The target is a nucleotidyltransferase substrate binding protein of the HI0074 family, from Pseudomonadota.

Target sequence: MTDHNPLATALWEAGRHLATLESALQDWHAAPPANLLELETDPETLRILDQLLFRFSKLQDALGSRLVPATLAALSEPFEDWPMIDRLNRLEKLGFIDVDNWLGWREIRNRLAHEYPEQPETRFAAIESAIAAAADLAAAYRAWRAKLKPSPCSDKSSDE

Starting minibinder: MFKSFIKKKRKKLKSRKDRVIFYILAFAFRRRGPGSMLILYAVLEALLKGNSKGFKEYLKKNAKENKDFKIAYIIFKAFI

This is the structural model for those sequences.
Amino acid sequence: MTDHNPLATALWEAGRHLATLESALQDWHAAPPANLLELETDPETLRILDQLLFRFSKLQDALGSRLVPATLAALSEPFEDWPMIDRLNRLEKLGFIDVDNWLGWREIRNRLAHEYPEQPETRFAAIESAIAAAADLAAAYRAWRAKLKPSPCSDKSSDE
Amino acid sequence: MFKSFIKKKRKKLKSRKDRVIFYILAFAFRRRGPGSMLILYAVLEALLKGNSKGFKEYLKKNAKENKDFKIAYIIFKAFI
């Protein structure tokens, strides 16, 4: 209890999702399908996509439920009674995130989960949006993590 | 490059809803070529002028013949 470090735990959890997400992104880009037909007739690429979308979602969840509050707590912000949008706006002012991007990632995830576009080209465009958003999310987390550790050469670090 | 350009153009929009719409469309059109970029610019102009409803109807009219218009219309319909 006295040794608990919520920020280190949040960064570790997000890092696990990031590693798997980036592996899936690499696999996808090694042989990306040109259209929905190529994708839907290639079981291996469908499995890569499923992993990618799953980790896109899990990384967003880990950031929202763990890293957002842990970052604000580490900076001594009185966030506990703030609605989520106010937490995000504060983190934006502090330079950790872009709230428009955050909401865009959330919307792309929601559209893939709740919409069944009848046109193949529209569905494939939604998938391509999710791939691009996942890469954008990964880069944003890396920048967030880097901002929390401005000096990796410090010898006082105990929770690396 | 594409990401930096889109981020700069999106910040001209005052409404957060409009910025999110534009963000999603920018990624959807990322690899579709110059014609899709013209549509993206037309979306930006419509959002900046506050003519979202009129432009939505324009997208709807053209959606049957052009898949990029269809994609833009579907996204606009979700928000407008």

All structures and binding effects described here were computed, and none should be taken as an experimental result.

If I had to sum up the predicted effect of Arg10Asn/Ala28His in a word, it would be worse. In the starting design, our baseline, binder Arg10 made a salt bridge to target Asp98 and a hydrogen bond to Asn101, while binder Ala28 grazed target Ser129. The variant could not be placed reliably, so either lost charge or added bulk may have been responsible.

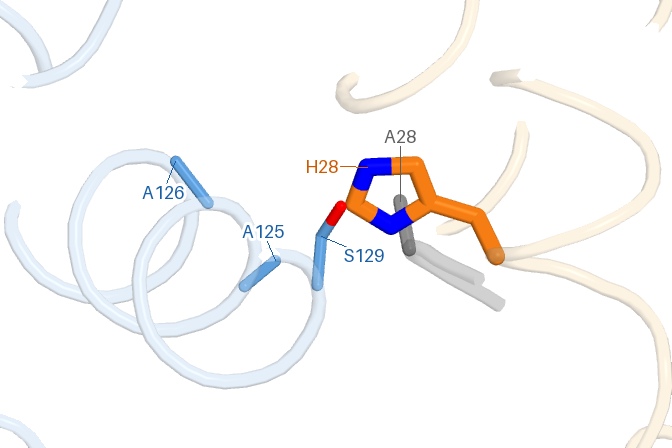
Ala28His near target Ala125, Ala126 and Ser129, with the old side chain gray, the new one orange and target residues blue. Here and below, any dashes link polar atoms that lie close in one sampled model; some don't hold up in repeat predictions, and the text doesn't count them.

For Arg10Ala/Lys67Arg, the computed consequence was that binding worsened. Alanine could not replace the polar contacts of binder Arg10, whereas arginine kept the charge of binder Lys67, which had rested against target Glu121. I would suspect position 10, but the substitutions came together and no dependable pose emerged.

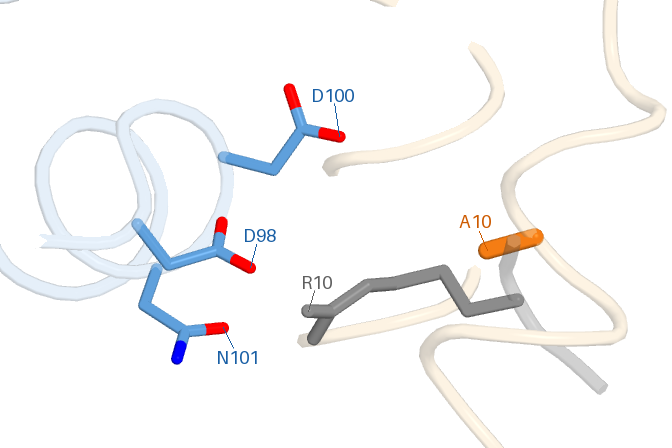
Arg10Ala beside target Asp98, Asp100 and Asn101.

The modelled interface after Tyr23His was plausibly less stable. Tyr23, on the binder's second helix, had lain against target Asn101, Gly104 and Trp105 and hydrogen-bonded to Trp105 and Asp136. The shorter histidine perhaps could not span that site, though its placement was too uncertain to tell.

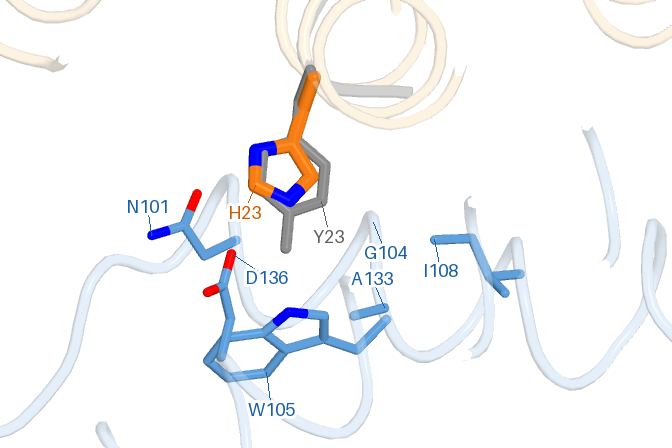
Tyr23His among target Asn101, Gly104, Trp105 and Asp136.

In terms of predicted binding, Lys3Arg/Arg16Met made the binder inferior to the baseline. Binder Lys3 had paired with target Asp136, which arginine could in principle still do. Binder Arg16 had formed salt bridges with target Glu92 and Asp100, hydrogen-bonded to Asn89 and leaned on Val99 and Leu103. Methionine offers only the hydrophobic part of that chemistry, but without a settled pose I could not separate the substitutions.

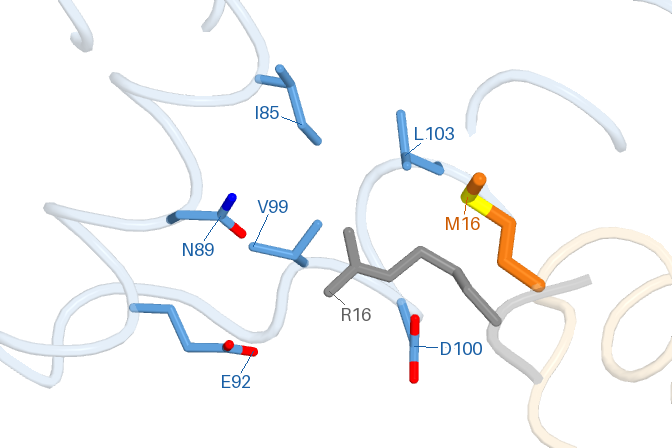
Arg16Met near target Asn89, Glu92, Val99, Asp100 and Leu103.

Predicted binding after Val20Ile/Ile75Val deteriorated. Binder Val20 had sat against target Leu103, and binder Ile75 had only brushed target Arg111. Both substitutions were conservative, yet the complex lost its defined arrangement, and the contacts did not explain why.

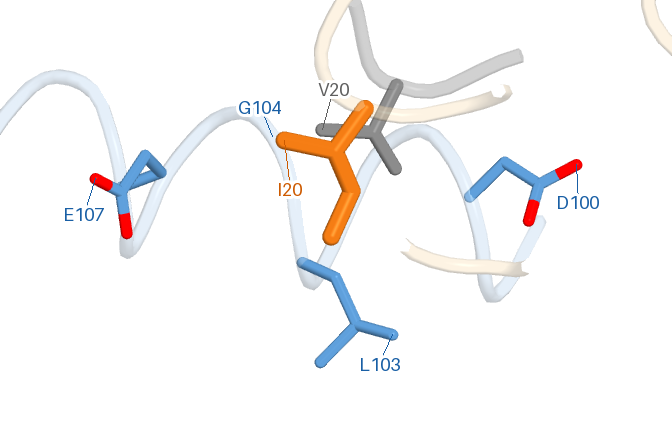
Val20Ile beside target Leu103, Gly104 and Glu107.

My one word for the modelled effect of Ile71Arg would be neutral. On the binder's fifth helix, position 71 traded packing against target Ala125 for a salt bridge to Glu128, and the pose shifted. Binder Ile74 reached target Glu121, and binder Phe79 moved from target Glu107 to Ile108, its backbone bonding to Arg111. Binder Arg16, however, lost its hydrogen bond to target Asn89. Gains and losses seemed to cancel, and the baseline stayed.

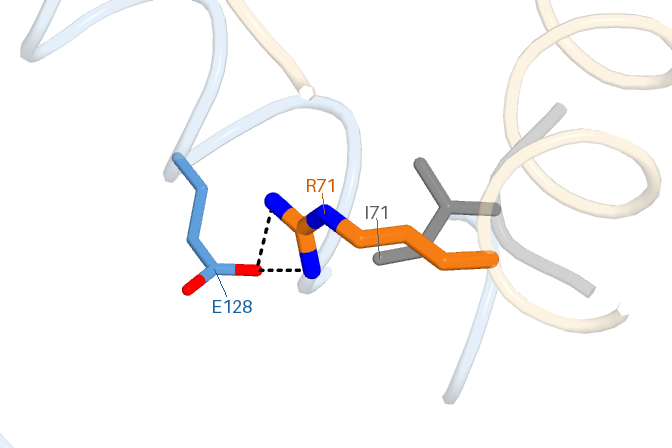
Ile71Arg and target Glu128, with the old binder laid onto the new pose.

The predicted consequence of Tyr23Ser was that binding worsened, and no reliable pose was found. Serine kept a hydroxyl but lacked the ring that had covered target Gly104 and Trp105 and carried the old hydroxyl toward Asp136. As with histidine, this suggested that the starting design relied on the tyrosine's reach.

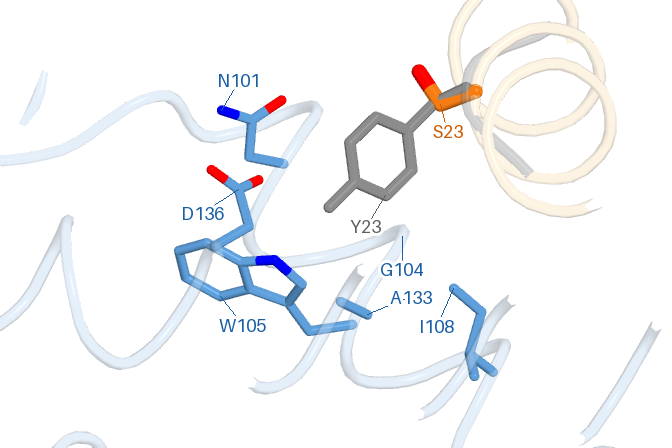
Tyr23Ser, laid onto the earlier pose, near target Asn101, Gly104, Trp105 and Asp136.

After Ala28Val, the computed interface was plausibly less stable. Binder Ala28 had just reached target Ser129, and a branched side chain may have crowded that spot. The variant had no trustworthy placement to confirm this, but the idea also fitted the design containing His28.

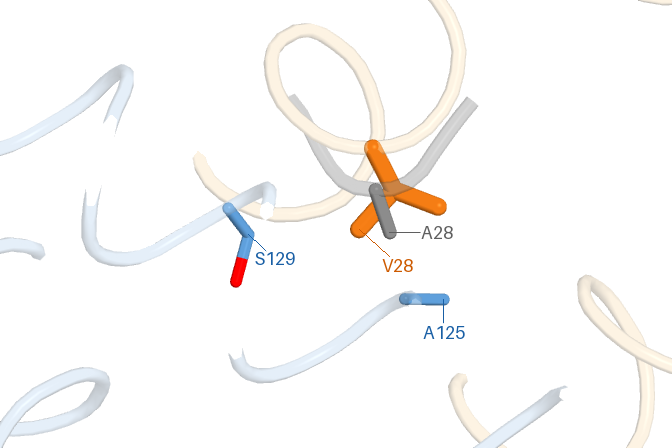
Ala28Val beside target Ala125 and Ser129.

As a ligand for the target, Lys11Glu/Phe79Val was predicted to be inferior to the baseline. Binder Lys11 had no persistent contact, while binder Phe79 had rested on target Glu107. Reversing a charge near an acidic surface could have hurt, as could removing the ring, and the unresolved pose left both possibilities open.

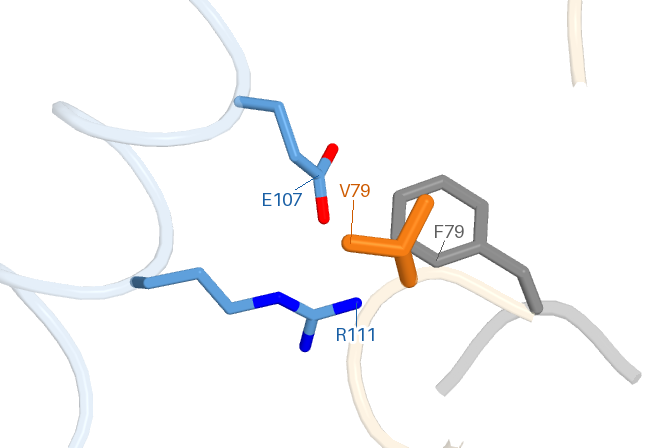
Phe79Val near target Glu107 and Arg111.

Modelled binding after Phe27Ile/Ala63Ser improved greatly. Binder Phe27 had lain on target Ala132 and Asp136, whereas Ile27 settled against Ser129 and Ala132, and binder Ile24 gained contact with target Gly104. A compact aliphatic group may have let the helix seat better against these small residues. Binder position 63 made no steady contact before or after, so I favored position 27 as the cause, although it was not tested alone. This design became the baseline.

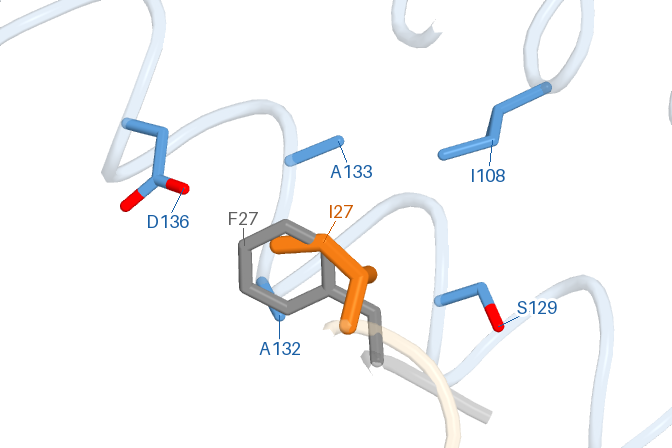
Phe27Ile among target Ser129, Ala132, Ala133 and Asp136.

In a word, the prediction for Arg10Leu/Ile27Phe was worse, and by a wide margin. Binder Arg10 had by now been pairing with target Asp98 and Asp100 as well as bonding to Asn101, none of which leucine could do. Phenylalanine also restored bulk where Ile27 had fitted against target Ser129 and Ala132. The variant had no well-defined pose, and either change could have contributed.

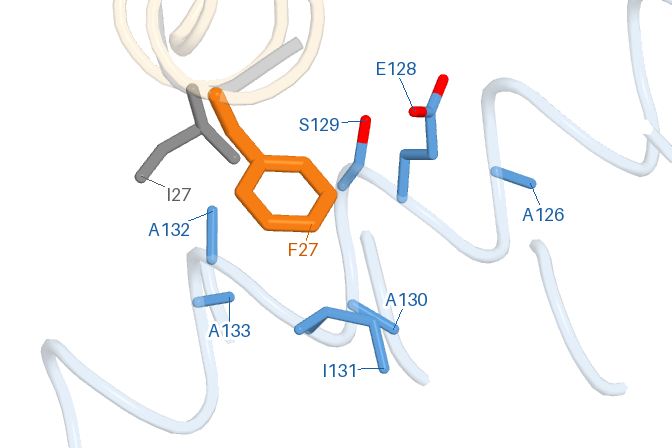
Ile27Phe, laid onto the earlier pose, near target Ser129, Ala132 and Ala133.

With Arg30Gln, the computed result was that binding held. In the baseline, this binder loop residue packed against target Ala132 and formed a salt bridge with Asp136, while glutamine merely skimmed Ala132. The ion pair thus appeared dispensable, and with nothing gained, Arg30 stayed.

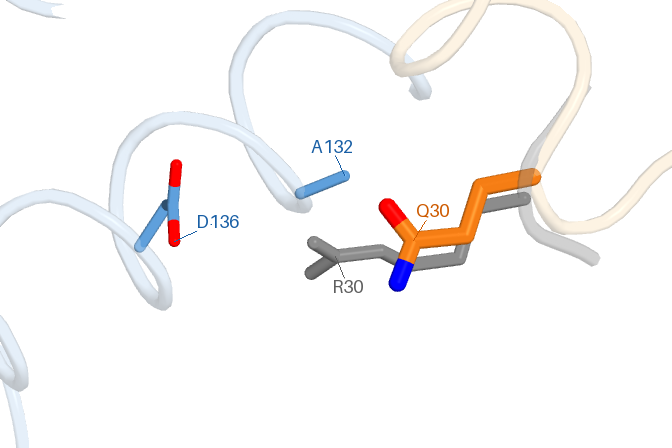
Arg30Gln beside target Ala132 and Asp136.

The predicted interface after Arg19Pro was much less stable. Binder Arg19 had both lain against target Asp100 and paired with its charge. Proline removed that charge and placed a residue without a backbone amide hydrogen in the second helix, possibly distorting it. No convincing pose remained.

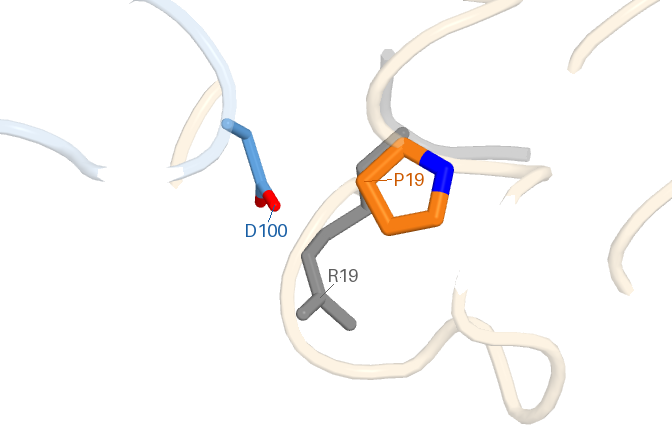
Arg19Pro beside target Asp100.

In terms of modelled binding, Ile71Arg/Ile74Gln made the binder superior to the baseline. Binder Arg71 again exchanged target Ala125 for a salt bridge with Glu128. Where Ile74 had simply packed on target Thr122, Gln74 touched Glu121 too and hydrogen-bonded to Thr122, including its backbone. Binder Lys77 gained hydrogen bonds to target Gln119 and Thr122, Ile27 slid from target Ser129 to Ala133, and Phe79 left target Glu107. Since Ile71Arg alone had been neutral, I suspected the amide suited this polar patch, though that earlier test used another background. Both substitutions were carried forward.

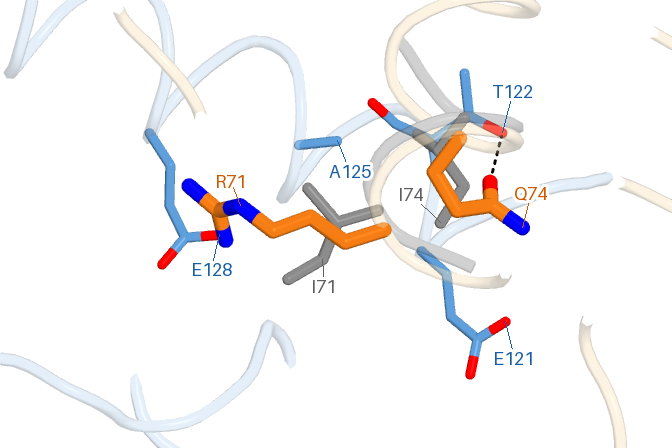
Ile74Gln/Ile71Arg with target Glu121, Thr122, Ala125 and Glu128, the old binder laid onto the new pose.

Computed binding after Arg19Thr/Phe79Met deteriorated sharply. Binder Thr19 still touched target Asp100, but the salt bridge was gone. Binder Phe79 had been nestled among target Ile108, Arg111, Ala126 and Ser129, and methionine kept only Arg111 and Ala126, with a backbone hydrogen bond to the former. Binder Val20 gained target Glu107, but Arg16 lost its packing on target Val99, Lys77 its packing on target Thr122, and Ala78 its backbone bond to target Tyr116. Both ends of the interface seemed to loosen, so neither substitution could be singled out.

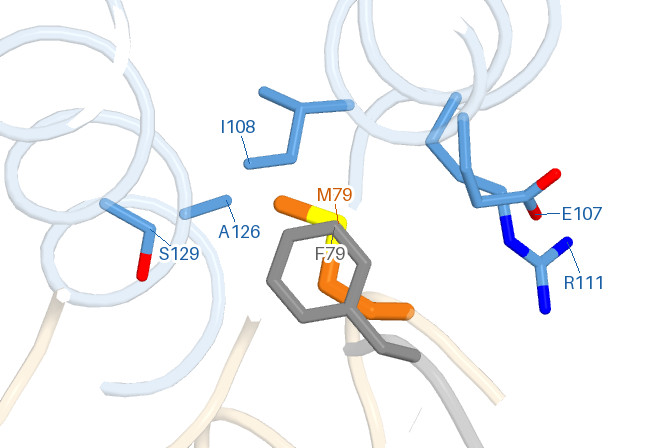
Phe79Met among target Ile108, Arg111, Ala126 and Ser129.

I would sum up the prediction for Arg30Tyr/Gln74Asn as neutral. Binder Tyr30 gave up the salt bridge to target Asp136 and found no lasting partner, while binder Tyr23 gained packing on that aspartate. Binder Asn74 lost the bond to the backbone of target Thr122 but still hydrogen-bonded to that residue and touched Glu121. The shorter amide apparently sufficed, though the baseline was unchanged.

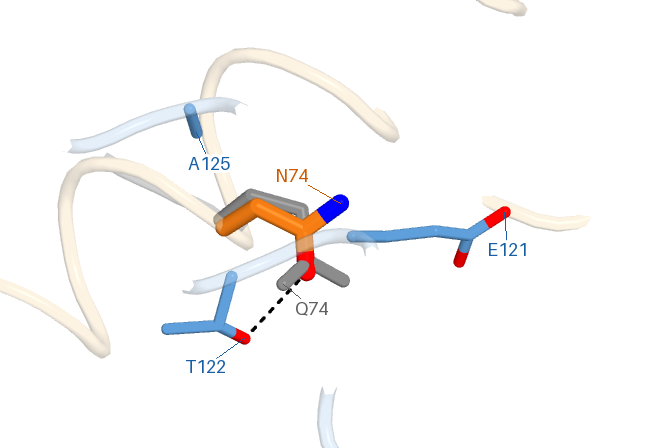
Gln74Asn near target Glu121, Thr122 and Ala125.

For Arg16Leu, the modelled consequence was that binding worsened. Binder Leu16 kept contact with target Leu103 but lost Val99, the hydrogen bond to Asn89 and the salt bridge to Asp100. Binder Lys11 picked up target Glu92, Asp98 and Asp100, yet Ile24 left target Glu107, and Lys77 and Ala78 lost their bonds to target Thr122 and Tyr116. As the methionine design had hinted, hydrophobic packing alone seemed insufficient here.

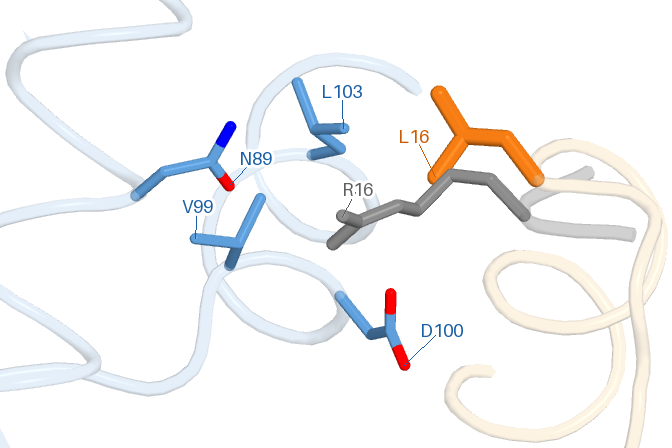
Arg16Leu near target Asn89, Val99, Asp100 and Leu103.

The computed interface after Tyr23Ser, now made on the current baseline, was plausibly more stable. Binder Ser23 surrendered the tyrosine's contacts with target Asn101, Gly104, Trp105 and Asp136 and touched only Asp100. Meanwhile binder Arg30 gained packing on target Ala132, and binder Ala78 on target Ala126. The same substitution had hurt the starting design. Perhaps, with the rest of the interface better anchored, removing the ring let the helices settle closer, though the contacts alone did not establish this. The substitution was kept.

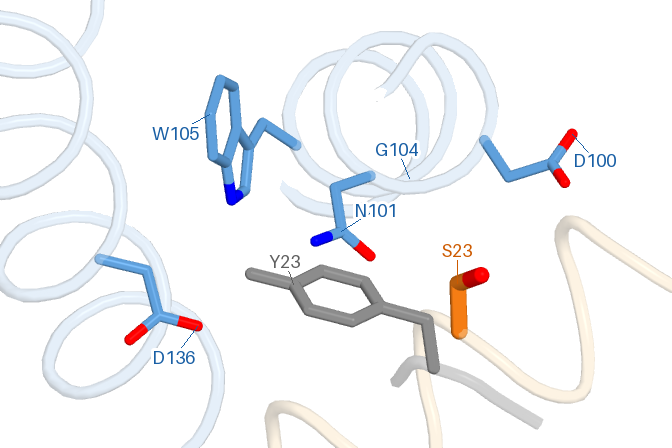
Tyr23Ser among target Asp100, Asn101, Gly104, Trp105 and Asp136.

The best design overall carried Tyr23Ser/Phe27Ile/Ala63Ser/Ile71Arg/Ile74Gln. It had a confidently modelled interface and was predicted to bind far better than the starting design.

Final sequence: MFKSFIKKKRKKLKSRKDRVIFSILAIAFRRRGPGSMLILYAVLEALLKGNSKGFKEYLKKNSKENKDFKRAYQIFKAFI

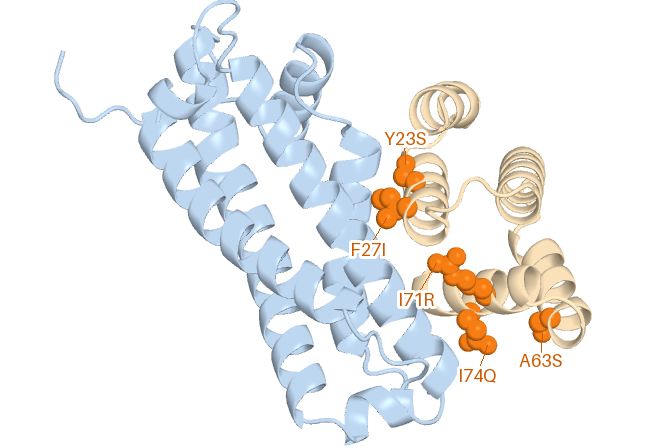
The final complex, with the target pale blue, the binder pale orange and side chains that differ from the start as orange spheres.

Taken together, the predictions favored arginines at binder positions 10, 16 and 19, facing the target's acidic patch at Asp98 and Asp100 and its neighbors Asn89 and Asn101. Every design that replaced one fared worse, although only Arg16Leu and Arg19Pro were tested singly. Along the second helix, they favored modest aliphatic side chains: Val20 on target Leu103, Ile24 on target Gly104, Glu107 and Ile108, Ile27 on target Ala132 and Ala133, and Ala28 on target Ser129. Serine was preferred at binder position 23 only after the other substitutions were in place.

On the fifth helix, the models favored an amide at position 74 for target Thr122, supported by Lys77, and the ring of Phe79 among target Ile108, Arg111, Ala126 and Ser129, though both were varied only alongside other changes. Binder Arg30 was replaceable, and the salt bridge from Arg71 was not among the final contacts. The predictions argued against stripping positive charge from the face meeting the acidic patch, putting proline in the second helix, or adding bulk at binder position 28 and probably 27.